Side-chain recognition between a minibinder and cyclin-dependent kinase inhibitor 3

The target is cyclin-dependent kinase inhibitor 3 from Neobatrachia: MNEHSFDSSDEETLENEQTPFELSWLSLEPVNYGHILGISSLPGCKFKNIRRNLLQNVEEIKRLEIQDVFIFCTMSELSYYRVPTLIQEYYKHDFVVHHYPFLDGDVPTIDTCQKILEDLQICMDNSRKTLIHCYGGLGRSCLIAACLLLRLDDKITPEEAIRLVKAVRGPSAIQTIKQYNFVNEFRETASHCHPPSEETRQSLSR

The starting binder has 69 residues: QSSSEIAPAIEILREPARERGIYRFEPNDDDGFTIEDLRELLHFARYVRPELDDERYEEFLRAFEEANR

The two are predicted to dock like this:
């Protein structure tokens, strides 16, 4: 569902006919946090009609003065999308890499989500431009961005947080019902981190 | 918990999901539904309950209960 129609040709006629590398900036000013967060698709990805150049894309990220990169793709995904060396390339360009893999269409545990959000705030509070990405720069990345907004401002609603992220990444920014539920439940779940056992003891009920 | 057993329940939620830009109901369409996936369907149904009339919601609950057995 999050996959778009692409040119299926495997042949490259010209090396400079590359799929655009798309990076958007989410302003956090609506939640009174004077920073922006970069959100992008996967640099260097080669899949179906997508043909990106890894070095070129990493250099584009460097020219934007981004210093910290958060990656939600699994190592298997990076291999599948033909960028198994992505993290090594980031290290070569002196990026600080925060690798928090979780499955496409899925959510992290609340503990992992909190750690991601804490690390994001530390980066931005230290004036380090920060990028998050997964495969499409939707779903997983937009889930984290929405949760960051909710963490930064206790007055906005989950629907408002989702709307802000959709304004930057489009109407399908949240891709699965599991991700949608996670955003809606984030504050309640996060407020019970200490102690998280109460929410864990809530077994399936209808 | 095969995806075919839960499909009627998913079908009831499809339009509210599409209105939110959501076209996928489980993390990986290749796998069957886990107990956690079923819980997520029920939670979503509760969040979109106001958009469902009573008959439609009761259809969902019946389909969900049949698949959950």
């Amino acid at each position: 569902m999050n996959e778009h129609s692409f040119d299926s040709s495997d042949e490259e006629t010209l090396e400079n006919e590359q799929t655009p590398f798309e990076l958007s900036w989410l302003s956090l000013e609506p939640v009174n946090y004077g920073h922006i967060l970069g959100i992008s698709s996967l640099p260097g990805c080669k899949f179906k009609n997508i043909r990106r150049n890894l070095l070129q894309n990493v250099e584009e990220i460097k020219r934007l003065e981004i210093q910290d990169v958060f990656i939600f793709c699994t190592m298997s995904e990076l291999s599948y999308y033909r960028v198994p060396t992505l993290i090594q390339e980031y290290y070569k360009h002196d990026f600080v890499v925060h690798h928090y893999p979780f499955l496409d269409g899925d959510v992290p545990t609340i503990d992992t989500c909190q750690k991601i959000l804490e690390d994001l705030q530390i980066c931005m509070d230290n004036s380090r431009k920060t990028l998050i990405h997964c495969y499409g720069g939707l779903g997983r990345s937009c889930l984290i961005a929405a949760c960051l907004l909710l963490r930064l401002d206790d007055k906005i609603t989950p629907e408002e947080a989702i709307r802000l992220v959709k304004a930057v990444r489009g109407p399908s920014a949240i891709q699965t019902i599991k991700q949608y539920n996670f955003v809606n439940e984030f504050r309640e779940t996060a407020s019970h981190c200490h102690p998280p056992s109460e929410e864990t003891r809530q077994s399936l009920s209808r | 918990q095969s995806s075919s057993e839960i499909a009627p329940a998913i079908e009831i939620l499809r339009e509210p999901a599409r209105e939110r830009g959501i076209y996928r109901f489980e993390p990986n369409d290749d796998d069957g539904f886990t107990i956690e996936d079923l819980r997520e369907l029920l939670h979503f149904a509760r969040y979109v309950r106001p958009e469902l009339d009573d008959e439609r919601y009761e259809e969902f609950l019946r389909a969900f209960e049949e698949a959950n057995r």

The site combines target loops, including Ser172, Gln175 and Thr176, with a helical surface where Ile177 and Tyr180 lie among the polar Lys166, Lys178, Asn181, Asn184 and Glu185. The binder meets it with its first two helices and the loop between them. Below, residues numbered above 100 are the target's and all others are the binder's.

All structures and binding changes are computed predictions, not measurements. Each variant is made from, and compared with, the reference, meaning the best design so far.

If the binder is given Glu36→Ala, Phe44→Trp and Arg46→Asn, it will likely bind much worse. In the reference, Phe44 of the second helix rests against the target's Ile177 and Tyr180, Glu36 grazes Lys178, and Arg46 has no stable partner. The variant cannot be placed reliably, so crowding by the larger tryptophan is only a possibility.

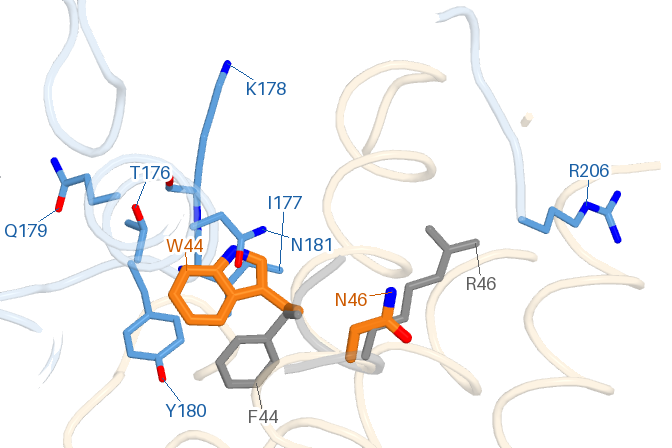
Phe44→Trp and Arg46→Asn on the reference pose near target Ile177 and Tyr180, with old side chains gray, new ones orange and target residues blue. In every panel, a dashed line is a polar contact in that particular model; the description keeps to bonds found in a majority of the models.

The affinity of the Ile22→Ala, Tyr47→Asp and Phe64→Trp variant probably sinks far below the reference's. Its pose is uncertain. Alanine removes most of a loop side chain that touches the target's Gln175, Thr176, Ile177 and Tyr180, while aspartate may repel Glu185, to which Tyr47 hydrogen-bonds. Phe64, in the third helix, has no regular contact to lose.

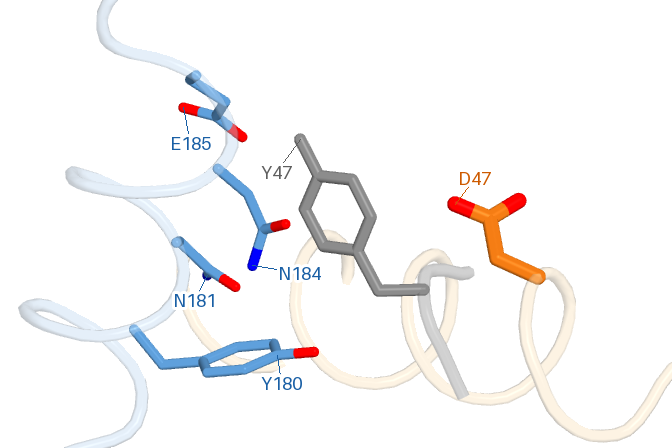
Tyr47→Asp on the reference pose, near target Asn181, Asn184 and Glu185.

The Arg24→Gln, Ile35→Arg and Tyr47→His variant shows better predicted binding and becomes the reference. Histidine, a smaller polar ring, preserves tyrosine's packing against Asn181, Asn184 and Glu185 and its hydrogen bond to Glu185. Phe44 gains a backbone hydrogen bond with Asn181, and His43 settles against Glu185. These gains may outweigh the losses, which include Arg24's salt bridge to Asp104. Position 35 stays out of contact, and no single mutation can be credited.

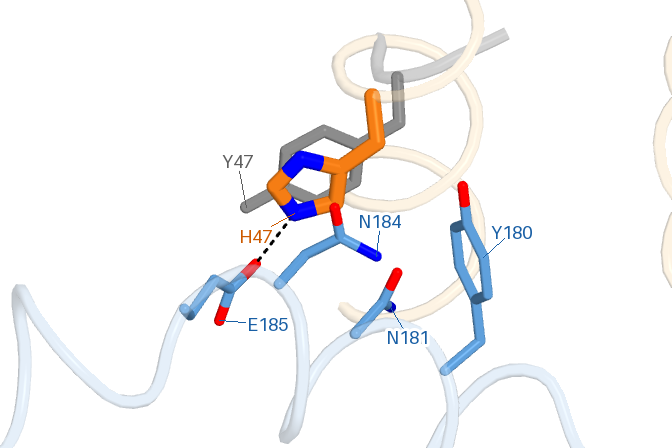
Tyr47→His beside target Asn181, Asn184 and Glu185.

For Ile22→Val, Phe25→Asp and Phe44→Met, the prediction is a large setback. All three original side chains lie against the target's Ile177. Shortening one, charging another and removing the ring of the third plausibly dismantles this hydrophobic cluster, though no dependable pose confirms it.

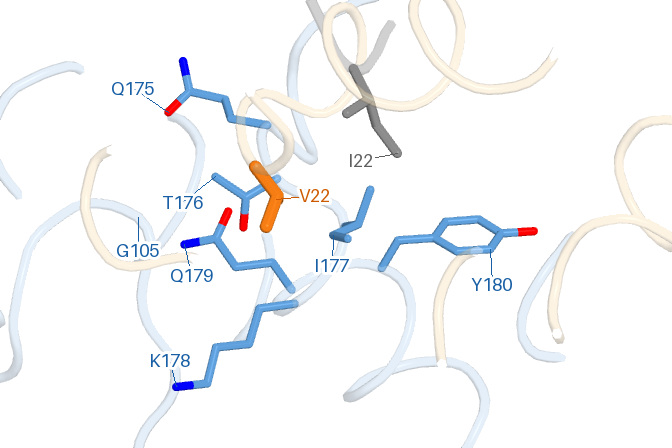
Ile22→Val on the reference pose, near target Gln175, Thr176, Ile177 and Tyr180.

Given Glu36→Asp and Glu40→Leu, the binder will likely bind far less well. In the current reference Glu36 forms a salt bridge with Lys178, which the shorter aspartate loses. Leu40 keeps the packing against Lys178 and the backbone hydrogen bond with Asn181, but cannot make the side-chain bond to Asn181. Either polar loss from the second helix could be responsible.

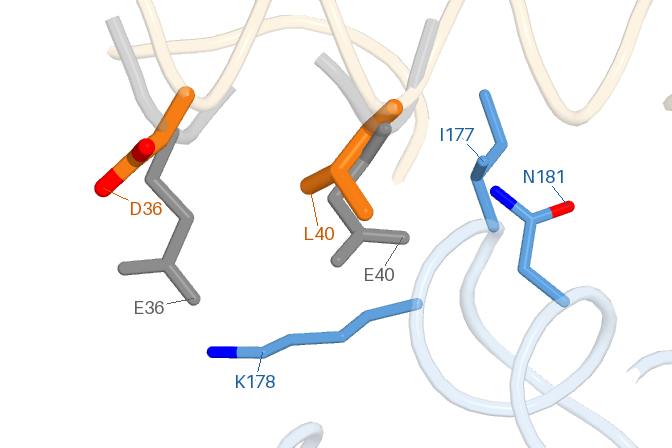
Glu40→Leu and Glu36→Asp near target Ile177, Lys178 and Asn181.

With Phe33→Leu and His43→Arg, affinity probably falls far below that of the reference. Arg43 replaces histidine's hydrogen bond to Glu185 with a salt bridge and leans on Asn181, while loop position 33 has no steady contact in either form. These apparently favorable contacts do not explain the drop.

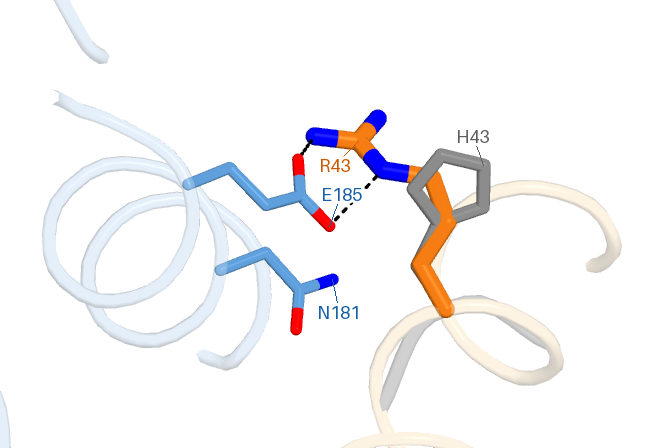
His43→Arg beside target Asn181 and Glu185.

The Ile22→Met and Tyr23→Phe variant shows much poorer modelled binding. Methionine retains only Tyr180 among isoleucine's partners, and residue 23 leaves Ser172 to brush Lys166. The binder shifts, Arg20 loses its hold on Lys166 and Tyr180, and Glu36 approaches the like-charged Asp106. The original loop residues thus seem to help set the binder's orientation.

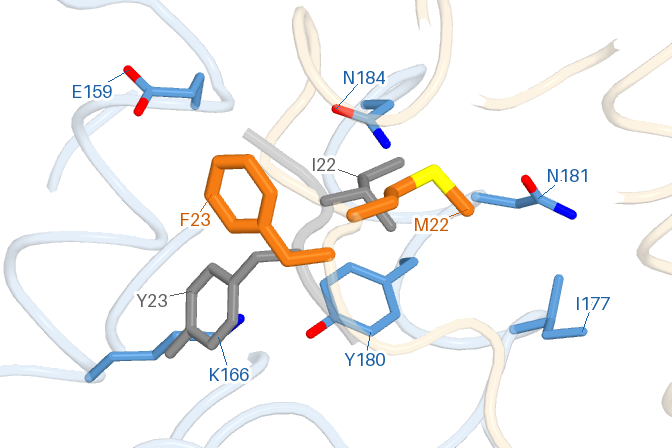
Ile22→Met and Tyr23→Phe near target Lys166, Ile177 and Tyr180, with the old binder laid onto the new pose.

For Arg20→Leu and Phe44→Tyr, the expected result is a severe setback. The pose is unresolved, but leucine cannot reproduce the side-chain hydrogen bond that Arg20, in the first helix, makes to Tyr180. Tyrosine may also bring a poorly accommodated hydroxyl toward Ile177 and Tyr180.

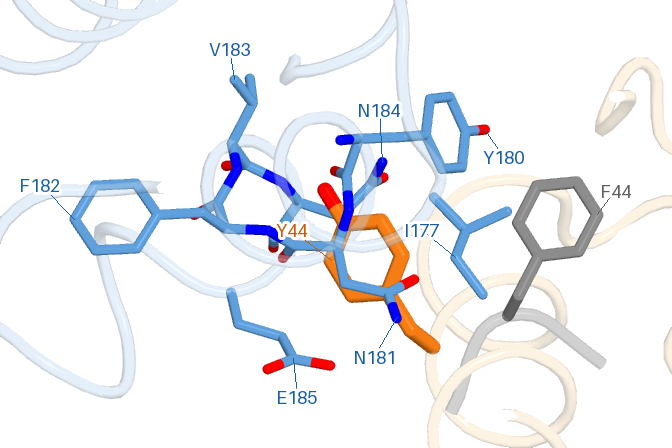
Phe44→Tyr on the reference pose, near target Ile177, Tyr180 and Asn181.

If the binder receives Thr34→Ser, Glu40→Gln and Pro50→Ser, it will likely bind about as well, and the reference stands. Unlike leucine, glutamine preserves the side-chain hydrogen bond to Asn181, and it also reaches Ile177. Positions 34 and 50 make no lasting contact, and the added packing brings no net gain in this combination.

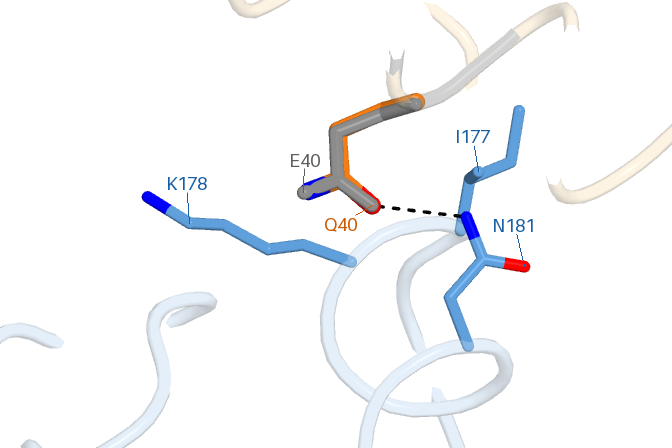
Glu40→Gln near target Ile177, Lys178 and Asn181, with the old binder laid onto the new pose.

The affinity of the Glu26→Pro and Glu40→Gln variant probably rises above the reference's, and both mutations are carried forward. Gln40 again touches Ile177, now joined by the binder's Pro27 and Leu41. Pro26 has no steady target contact but may stiffen the loop in a useful shape. The previous variant hints that proline matters, although neither mutation is tested alone.

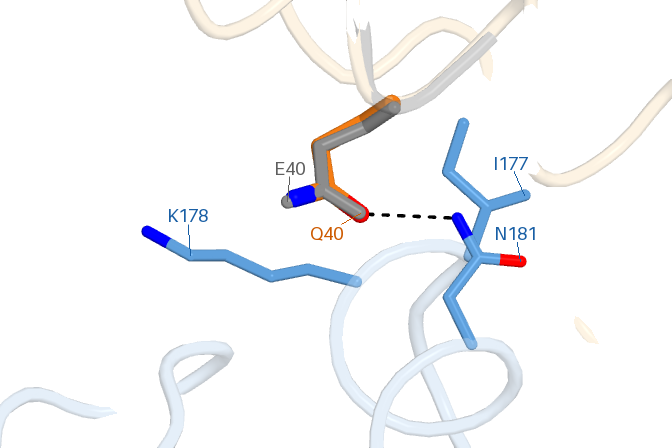
Glu40→Gln beside target Ile177, Lys178 and Asn181.

The Arg20→His and Leu38→Phe variant shows far poorer predicted binding. His20 keeps the backbone hydrogen bond with Lys166 and still lies against Tyr180, but no longer hydrogen-bonds to it. Phe38 does not engage the target and might disturb the binder's own packing. New contacts from Tyr23 to Gln175 and Val48 to Tyr180 do not compensate.

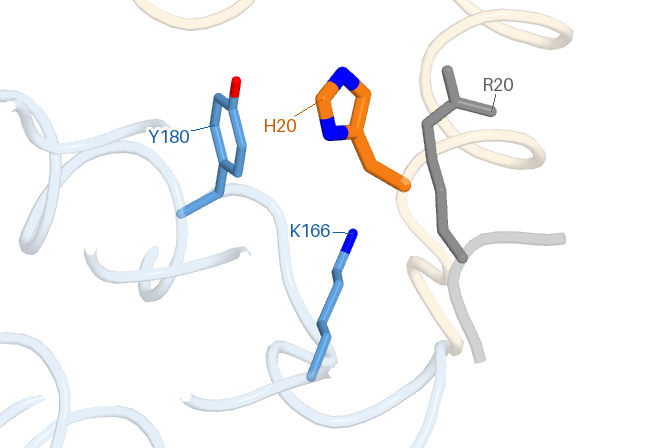
Arg20→His beside target Lys166 and Tyr180.

For Ala9→Ser and Glu65→Lys, the computed outcome is a setback. These positions, in the first and third helices, have no steady target partners before or after. Yet Pro27, Gln40 and Leu41 all come away from Ile177 as Tyr23 engages Gln175, suggesting an indirect effect on how the binder sits.

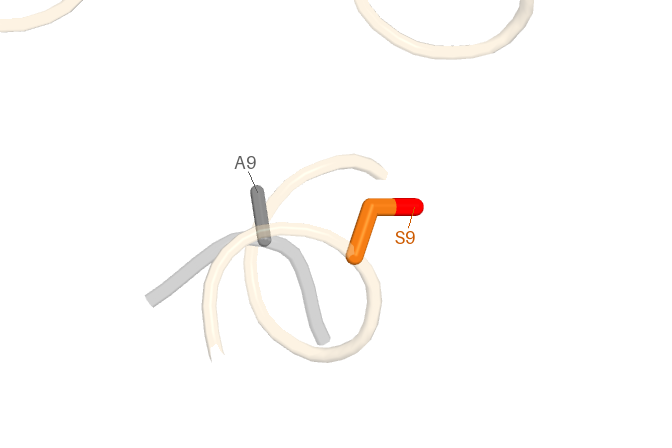
Ala9→Ser, with no target residue close enough to draw.

Given Arg20→Phe, Tyr23→Phe and Gln24→Arg, the binder will likely bind much worse. Arg24 restores the salt bridge to Asp104 and engages Gln175, and Phe23 stays against Ser172. Phe20 touches Tyr180 but cannot hydrogen-bond to it. That is the clearest loss, though it is not isolated as the cause.

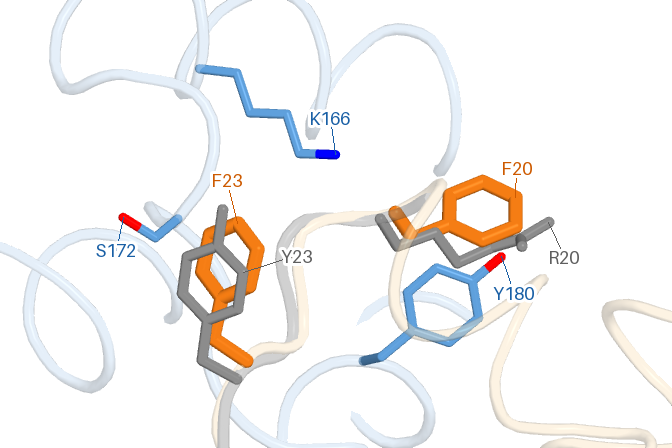
Arg20→Phe and Tyr23→Phe near target Lys166, Ser172 and Tyr180.

With Arg20→His, Tyr23→Asp and His43→Arg, affinity probably drops far beneath the reference's. Here His20 does hydrogen-bond to Tyr180, so loss of that bond cannot explain every setback involving position 20. Asp23 trades packing against Ser172 for a backbone bond with Gln175, and Arg43 again pairs with Glu185. Any of the three mutations may contribute.

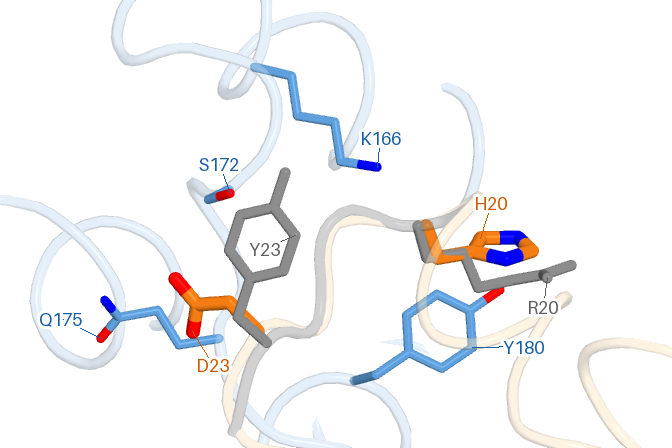
Arg20→His and Tyr23→Asp near target Lys166, Ser172, Gln175 and Tyr180.

The Glu11→Ala, His47→Phe and Asp53→Thr variant shows much weaker computed binding. Of these positions, only 47 consistently meets the target. Phenylalanine loses the hydrogen bond to Glu185 and the contact with Asn181, while Gln40 and Leu41 leave Ile177. Taken with tyrosine, histidine and aspartate, this suggests that position 47 needs a ring able to donate a hydrogen bond.

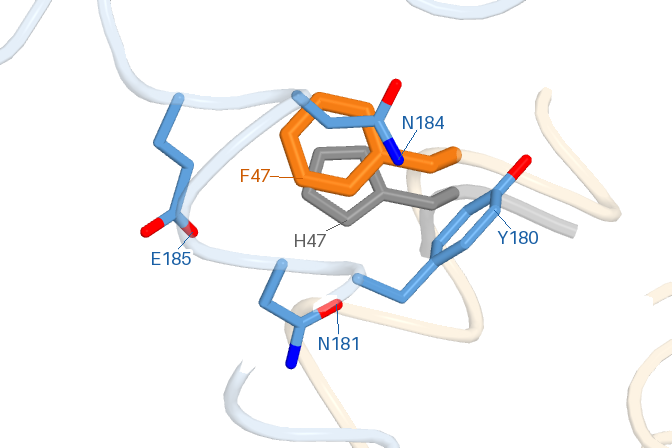
His47→Phe beside target Asn181, Asn184 and Glu185.

For Tyr23→His, Gln24→Phe and Phe44→Val, the prediction is a major setback. In the reference these positions cover Ser172, Thr176, and the Ile177 and Tyr180 pair, respectively. Valine may be too small to replace the ring at 44, but without a trustworthy pose the cause remains open.

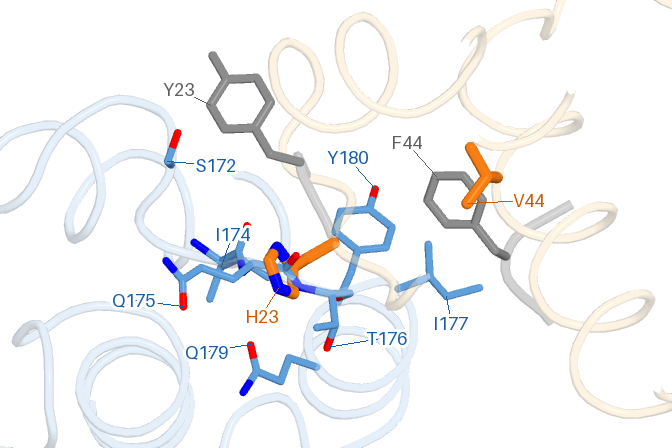
Phe44→Val and Tyr23→His on the reference pose, near target Ser172, Ile177 and Tyr180.

The best design carries Arg24→Gln, Glu26→Pro, Ile35→Arg, Glu40→Gln and Tyr47→His. Its interface is modelled with confidence, and it is predicted to bind far better than the starting binder.

Its sequence is: QSSSEIAPAIEILREPARERGIYQFPPNDDDGFTREDLRQLLHFARHVRPELDDERYEEFLRAFEEANR

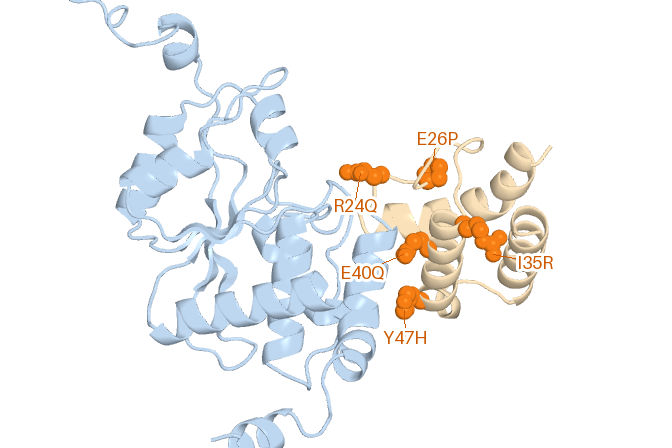
The final complex, with the target pale blue, the binder pale orange and side chains that differ from the start as orange spheres.

The predictions favor a binder that surrounds the target's Ile177 and Tyr180 with well-fitted hydrophobic groups: branched Ile22 and aromatic Phe44, supported at Ile177 by Phe25, Pro27 and Leu41. Around this center they favor side chains that both pack and hydrogen-bond, namely Arg20 at Tyr180, Gln40 at Lys178 and Asn181, and a polar ring at 47 that shares Glu185 with His43. In the loop, the preferred combination has Tyr23 against Ser172, Gln24 against Thr176 and proline at 26.

Since the mutations come in groups, warnings about single positions are inferences. The predictions disfavor replacing Arg20, Ile22 or Phe44, removing hydrogen-bonding ability at 40 or 47, and placing aspartate at 23, 25, 36 or 47. They also give no support to pursuing a salt bridge through arginine at 24 or 43.